# A Minibinder Against a DUF4298 Protein

The target was a DUF4298 domain-containing protein from Alcaligenaceae. Its binding site was mostly helical, running from a patch of aromatic and acidic side chains, along a helix with exposed aliphatic residues, to the C-terminus.

Target sequence: MSESKEKSLEQLRKIFSEMDARTVQAEQDVKEMQAFIERFAAIEENRKQLEAYYFGDWMKDVAAYEALGLEESFYSICEDPIWNATGCLQSERIRLLKLLADSL

Starting minibinder, 91 residues: GPLTREERWRVRKRAFQGMQKVEREVAEEAEEEGLSLMEIAGLFGKKYRALLKEFLALSPEEKKAKAELIKATKELIALIEALYEKLKARQ

This is the structural model for those sequences.
């Protein structure tokens, strides 16, 4: 008599109501992922600029600025902030790669 | 003995250059040989392990100066190897 896997009207209403909500969320999530991809590119460009400077002229520029004897200080004069920030970004980049691989 | 700021900076710079070399070599080999994502992950793991071995062969004072980098390199290897195992399991 019954189809062994038939669902009631109440079950179907619940299913499609949930799937509608999940679909709307997925449409929003697409926009958020697109925005993150653009933001990630900017994050990486900034990291590369920081690394190029820190491992290029930074040491000489810090020594030259300190020789001027001025009281004004900058966060980027300290030896650790650029190193720590770029290092953390490197670790997060690999963690992101792992998350992406998990999703495939 | 304790390193000066300039000596610490030079250690950091050599470490950065080693990492840059790994990234460049993997990118070049991946393009030249058409490597799959799994092969790329495996190649990264192989090259970062080689870099870590170089760091661990340093004198105790040089290893102390690179302690944070050695720790970060080990963490990076662990992440890459977990990626490799995930990709391998899908074959």
């Amino acid at each position: 008599m019954s189809e062994s896997k038939e669902k009631s009207l109440e079950q179907l209403r619940k299913i499609f109501s949930e799937m509608d909500a999940r679909t709307v969320q997925a449409e929003q999530d697409v926009k958020e992922m697109q925005a993150f991809i653009e933001r990630f590119a900017a994050i990486e460009e900034n990291r590369k600029q920081l690394e190029a400077y820190y491992f290029g002229d930074w040491m000489k520029d810090v020594a030259a600025y300190e020789a001027l004897g001025l009281e004004e200080s900058f966060y980027s004069i300290c030896e650790d902030p650029i190193w720590n920030a770029t290092g953390c970004l490197q670790s997060e980049r690999i963690r992101l790669l792992k998350l992406l691989a998990d999703s495939l | 003995g304790p390193l000066t700021r300039e000596e610490r900076w030079r250690v950091r710079k050599r470490a950065f250059q080693g990492m840059q070399k790994v990234e460049r070599e993997v990118a070049e080999e991946a393009e030249e040989e058409g490597l799959s994502l799994m092969e790329i992950a495996g190649l990264f793991g192989k090259k970062y392990r080689a870099l870590l071995k170089e760091f661990l062969a340093l004198s105790p004072e040089e290893k102390k100066a690179k302690a944070e980098l050695i720790k970060a390199t080990k963490e990076l290897i662990a992440l890459i190897e977990a990626l490799y195992e995930k990709l391998k399991a899908r074959q």

Binder helix 1 lay against the patch around target Y54, F55, M59, E79 and W83, while helix 3 followed the target from I94 to L104. Each variant was made from, and compared with, the best design so far, called the baseline. All structures and binding outcomes here were predicted by computation rather than measured.

## The flanks and middle of the interface

Variant 1, F16→L + R90→M, showed a decline from the baseline in predicted affinity. Binder L16 still lay against target E51 and F55, but M90 lost the hydrogen bonds that arginine had made to the backbone of target A101, D102 and L104. The binder also shifted on its site. Methionine cannot donate side-chain hydrogen bonds, which offered one explanation, although the smaller residue at position 16 may also have mattered.

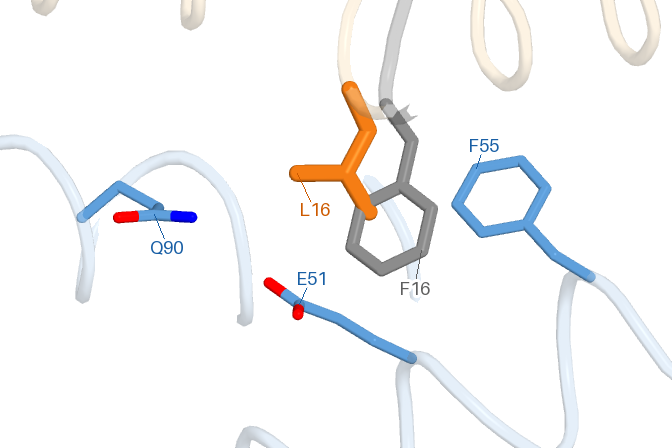
F16→L near target E51, F55 and Q90, with the old side chain in gray, the new one in orange and target residues in blue. Each close-up shows one of several predicted models, with close polar atoms joined by dashes; the text follows the consensus of the predictions, so the two can differ.

Variant 2 carried A72→H, and its predicted hold on the target was tighter. The alanine, on helix 3, had made no lasting contact. Histidine reached target G87, Q90, S91 and I94, forming hydrogen bonds to the G87 backbone and to S91. Some contacts changed elsewhere, but the likeliest explanation was that a larger, polar side chain had engaged an underused surface. This variant became the baseline.

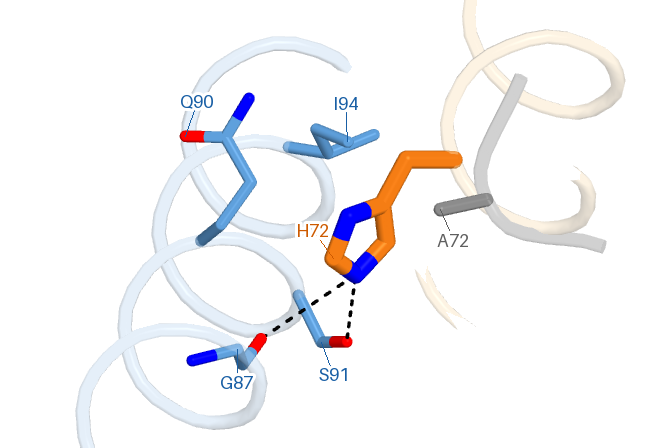
A72→H among target G87, Q90, S91 and I94, with the old binder laid onto the new pose.

## Helix 1 and the aromatic, acidic patch

Making the swap R8→Q in variant 3 left a much weaker predicted binder. Binder R8 had formed a salt bridge with target E79, whereas neutral glutamine found no stable partner. Binder R12 also lost its bridge to that glutamate, and H72 lost its hydrogen bonds. Because the swap stood alone, the cost could be assigned to position 8, whose charge seemed to help seat the wider interface.

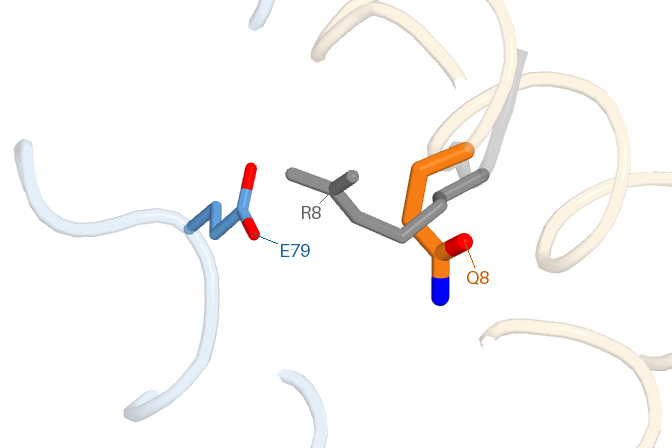
R8→Q beside target E79.

In variant 4, R5→G + F16→K, computed affinity was lowered relative to the baseline. Binder R5 had rested on target M59 and E79 and paired with target E66; glycine only grazed the first two and lost the salt bridge. Binder K16 kept contact with target F55 and paired with E51, but also approached the like charge of target R47. Either the missing arginine or this repulsion could have outweighed the new ion pair.

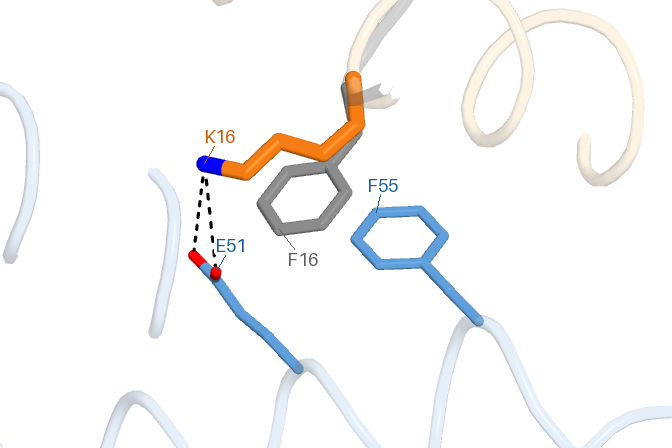
F16→K beside target E51 and F55.

Variant 5, K13→V + F16→L, registered a steep decline in predicted affinity. Both new residues touched target F55, but valine lacked the hydrogen bond from binder K13 to that residue's backbone. The bridge from binder R12 to target E79 also disappeared. Shortening two neighbors of the same aromatic ring may have loosened helix 1, though neither swap could be blamed individually.

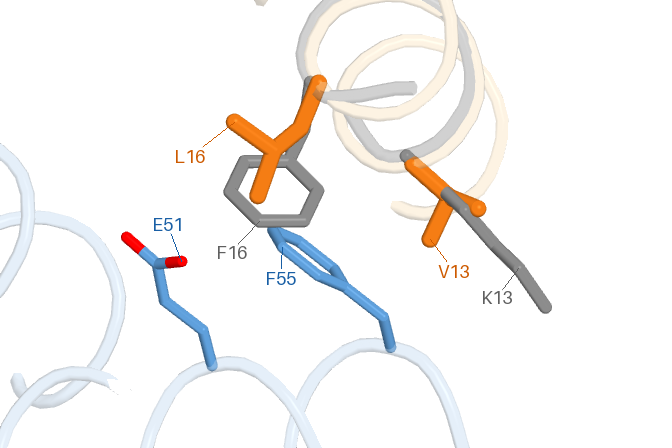
K13→V + F16→L beside target E51 and F55.

The change in variant 6 was R5→Y + R12→Y, and the modelled hold was far looser. Binder Y5 made extensive contacts, including hydrogen bonds to target Y54 and the E79 backbone, and binder Y12 lay against target F55 and W83. However, the replaced arginines took with them their salt bridges to target E66, E79 and D80, and binder R8 lost its own. Aromatic packing apparently could not substitute for charge pairing on this acidic surface.

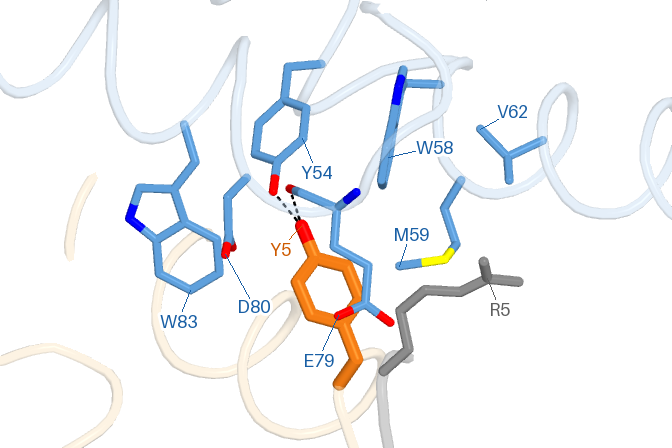
R5→Y with target Y54, W58, M59, V62, E79, D80 and W83.

Introducing R12→M + A65→I in variant 7 left a weaker predicted binder. Binder M12 fitted against target Y54, F55 and W83, but could reproduce neither arginine's hydrogen bond to Y54 nor its bridges to target E79 and D80. Binder A65 had only brushed target W83, and isoleucine made no consistent contact. The lost polar interactions at position 12 were a plausible cause.

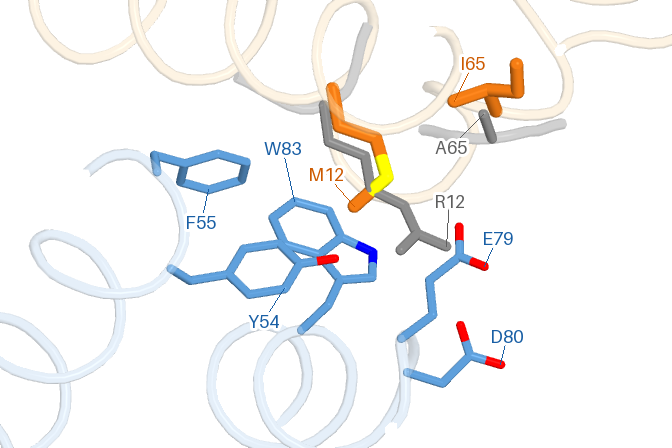
R12→M + A65→I with target Y54, F55, E79, D80 and W83.

## Helix 3 and the target's C-terminal stretch

In variant 8, L79→I + I80→Y, predicted affinity was raised relative to the baseline. Binder I79 kept leucine's contacts with target L97 and K98, while binder Y80 reached target L97 from a position that had lacked a steady partner. Elsewhere, binder E23 regained a salt bridge to target R93 that the starting design had made. Extra cover for the exposed leucine may have helped, but the swaps were not tested separately. Both joined A72→H in the baseline.

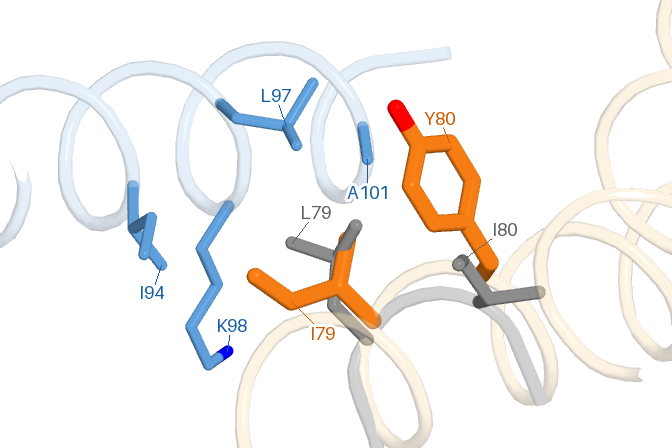
L79→I + I80→Y with target I94, L97, K98 and A101.

Variant 9, L69→Y, showed no clear departure from the baseline in computed affinity. Leucine and tyrosine both leaned on target W83, and the added ring and hydroxyl found no further partner. The baseline kept leucine.

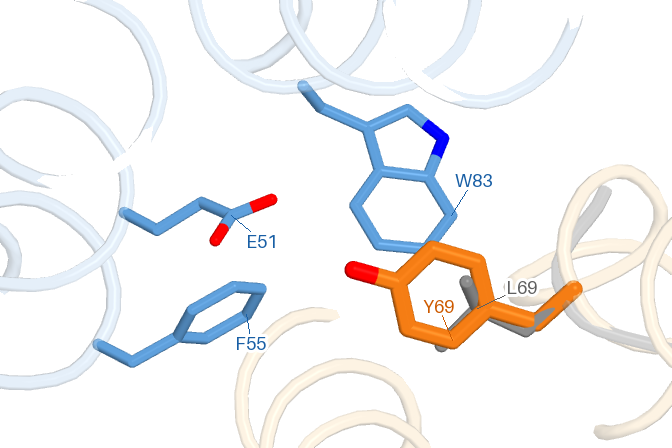
L69→Y with target E51, F55 and W83.

Variant 10 carried K66→I + H72→Q, and its predicted hold was neither noticeably tighter nor looser. Binder position 66 only skimmed target W83 with either residue. Binder Q72 preserved the hydrogen bonds to target S91 and the G87 backbone, along with packing against Q90 and I94. Reach and hydrogen bonding therefore seemed more important here than the histidine ring itself. Neither swap was adopted.

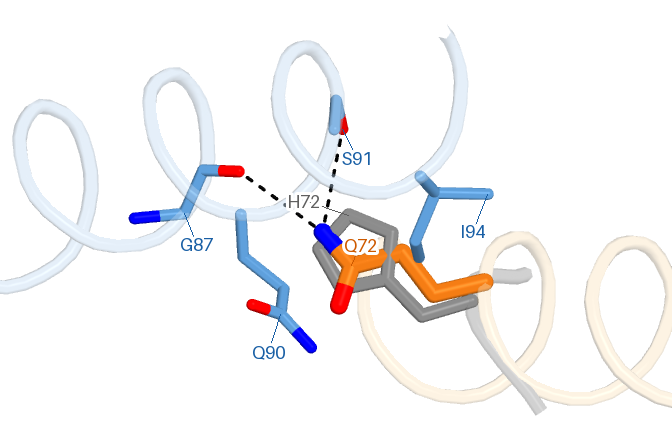
H72→Q among target G87, Q90, S91 and I94.

Making the swap R90→K in variant 11 left a binder predicted to be about equally good. Lysine, also long and positively charged, retained arginine's hydrogen bond to the backbone of target L104. Either appeared to suit the end of the target chain, and arginine stayed.

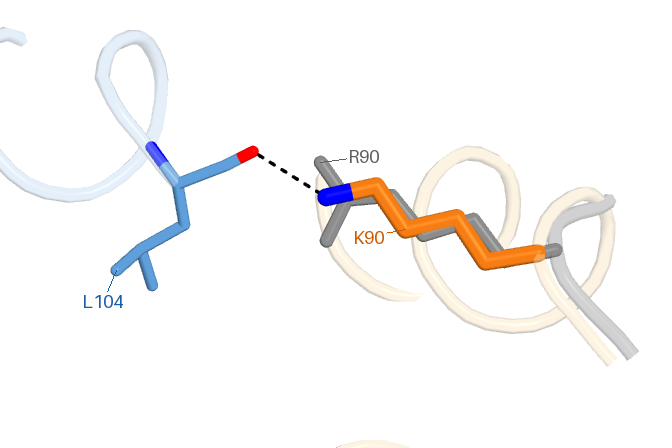
R90→K beside target L104.

In variant 12, F16→L + K86→Y, modelled affinity was sharply lowered. Binder L16 again kept phenylalanine's partners. Binder Y86 lay against target L104 but gave up lysine's hydrogen bonds to the backbone of target A101 and D102, and binder R90 lost its backbone bond too. Carbonyls exposed at the end of a helix generally favor positively charged donors, so this loss may have compounded any cost at position 16.

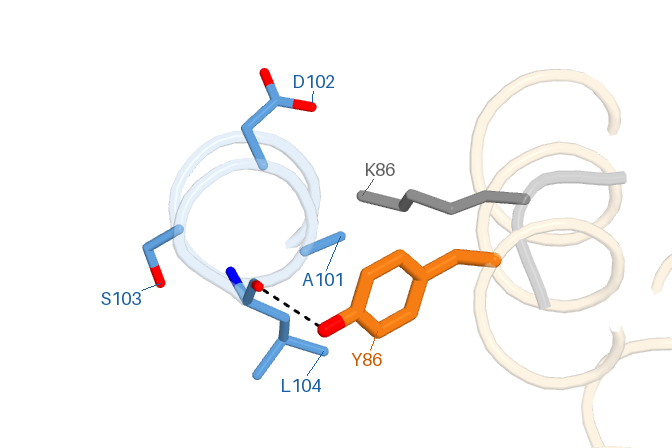
K86→Y with target A101, D102, S103 and L104.

## The surface around target F55 and W83

Variant 13, W9→Y + R12→I, showed a decline in predicted affinity. Binder Y9 reproduced tryptophan's hydrogen bond to the target Y54 backbone and its packing against Y54, F55, W58 and M59. Binder I12 still touched target F55 and W83 but lost all of arginine's polar contacts. A new bridge from binder R8 to target D80 apparently did not compensate, and a cost from the smaller ring at position 9 could not be excluded.

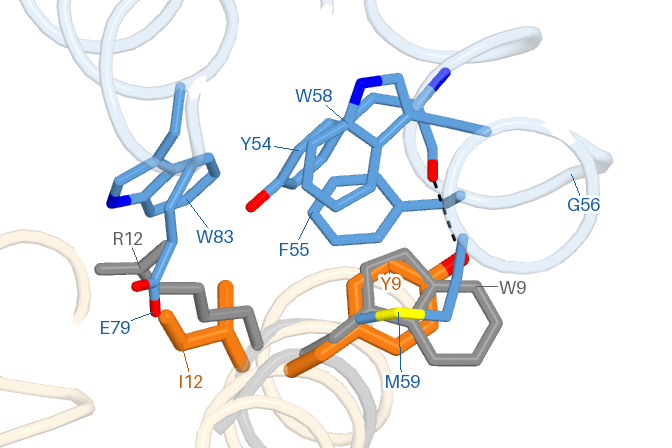
W9→Y + R12→I with target Y54, F55, G56, W58, M59, E79 and W83.

The change in variant 14 was R12→Y + R90→V, and the computed hold was much looser. Binder Y12 kept contact with target F55 and W83, without the bonds to Y54, E79 and D80. Binder V90 no longer engaged target L104. Removing polar anchors from both ends of the interface at once could explain the size of the drop.

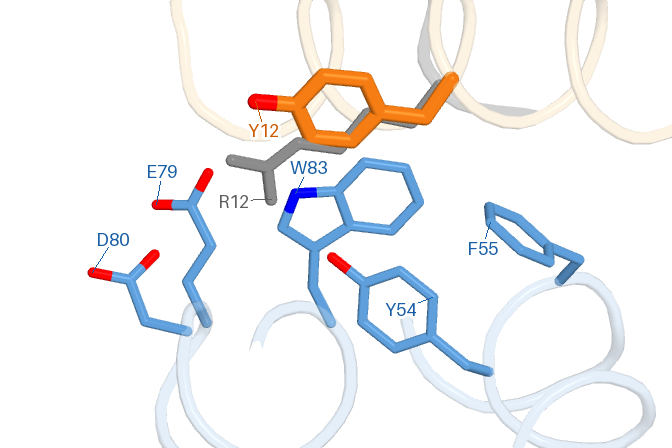
R12→Y with target Y54, F55, E79, D80 and W83.

Introducing R5→I + R12→V in variant 15 left a weaker predicted binder. Binder I5 touched target E79 but lost M59 and the bridge to E66, while binder V12 retained only the packing against target F55 and W83. Every replacement of binder R12 had come with a second swap, yet their shared direction suggested that nonpolar contact alone was insufficient there.

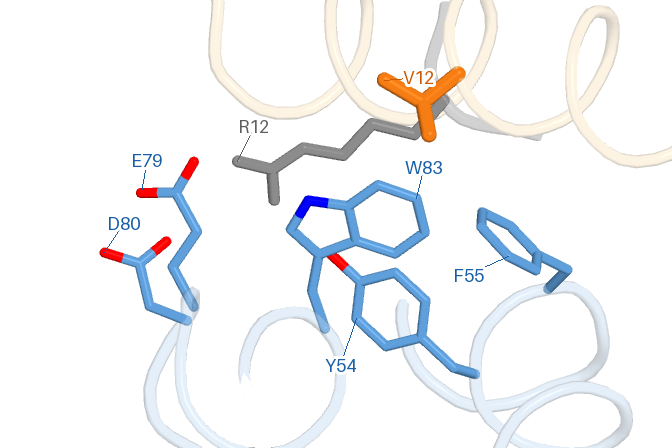
R12→V with target Y54, F55, E79, D80 and W83.

In variant 16, F16→Y, predicted affinity was neither clearly raised nor lowered. Tyrosine preserved the ring's packing against target E51 and F55 and added a hydrogen bond to E51. Such a bond may gain little when both partners must give up water to form it. Phenylalanine remained in the baseline.

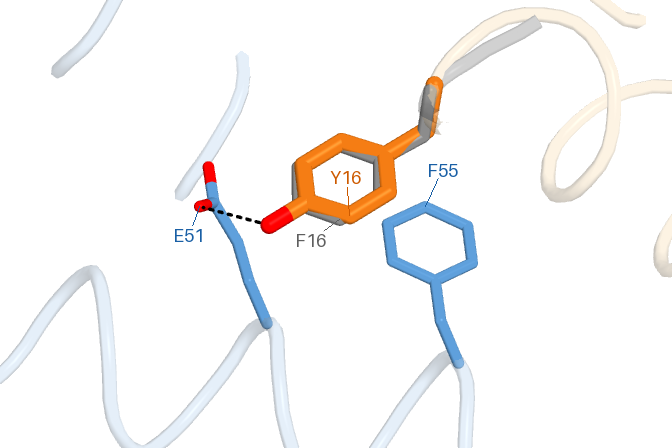
F16→Y beside target E51 and F55.

## The surface around target R93 and I94

Variant 17, E23→L + R24→E, made no appreciable departure from the baseline in modelled affinity. Leucine removed the salt bridge from binder E23 to target R93, and binder position 24 had no regular contact before or after. That bridge, which had come and gone in earlier variants, appeared dispensable. The baseline was unchanged.

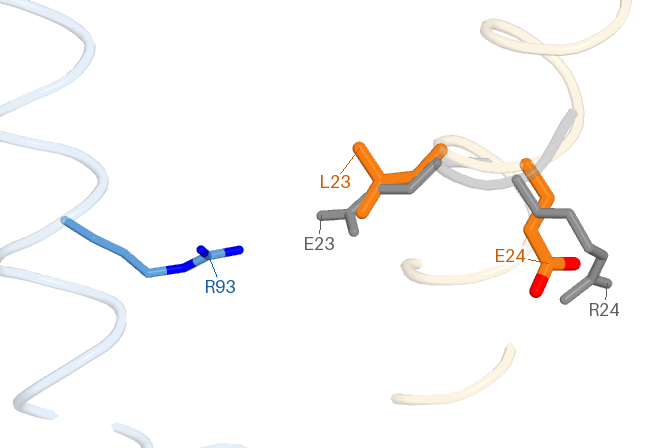
E23→L + R24→E with target R93.

Variant 18 carried E6→R + L76→Y, and its predicted hold was about the same. Binder position 6 touched target M59 regardless of charge. Binder Y76 kept leucine's contact with target I94, extended to L97 and formed a hydrogen bond to Q90. The contacts did not explain why these additions brought no net gain, and neither swap was kept.

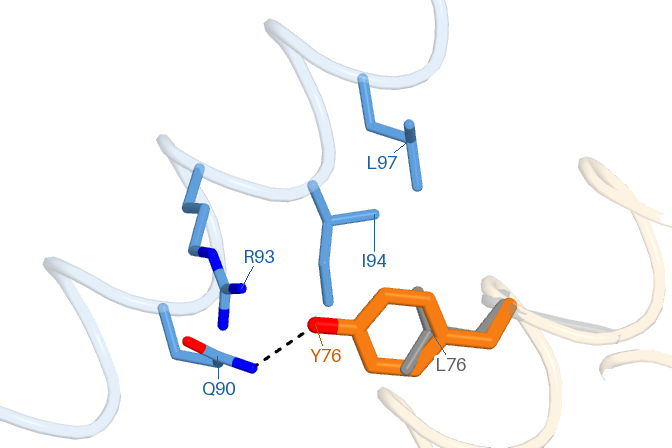
L76→Y with target Q90, R93, I94 and L97.

## The whole interface

The best design was variant 8, which carried A72→H + L79→I + I80→Y. Its interface was modelled with confidence, and it ranked far above the starting design in predicted binding.

Final sequence: GPLTREERWRVRKRAFQGMQKVEREVAEEAEEEGLSLMEIAGLFGKKYRALLKEFLALSPEEKKAKAELIKHTKELIAIYEALYEKLKARQ

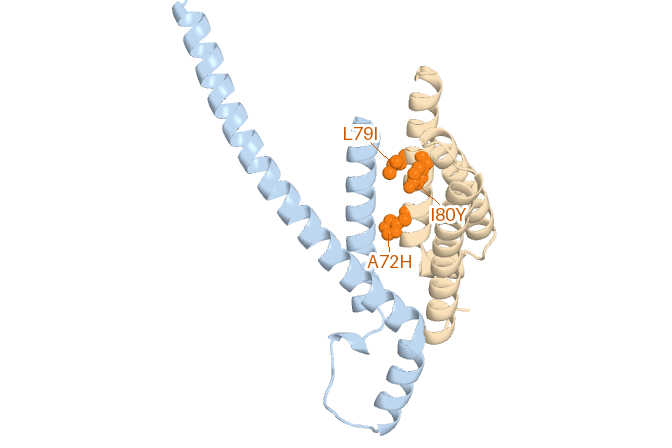
The final complex, with the target in pale blue, the binder in pale orange and the side chains of A72→H + L79→I + I80→Y as orange spheres.

On binder helix 1, the predictions favored positive charge alongside aromatic packing. Arginines at positions 5, 8 and 12 answered target E66, E79 and D80, with the most direct evidence for position 8. Binder W9, K13 and a phenylalanine or tyrosine at position 16 gathered around target F55.

On binder helix 3, they favored a polar residue at position 72, histidine or apparently glutamine, long enough to bond to target G87 and S91. Hydrophobic side chains at binder positions 76, 79 and 80 covered target I94 and L97, with binder I79 and Y80 preferred as a pair. Long, positively charged donors at binder positions 86 and 90 suited the target's terminal backbone.

The changes to avoid, by these predictions, were replacing the positively charged anchors with neutral residues, even well-packed aromatic ones, and probably removing the ring at binder position 16. Extra contacts did not reliably improve a design. The variants that advanced brought idle binder positions against the target while leaving those anchors in place.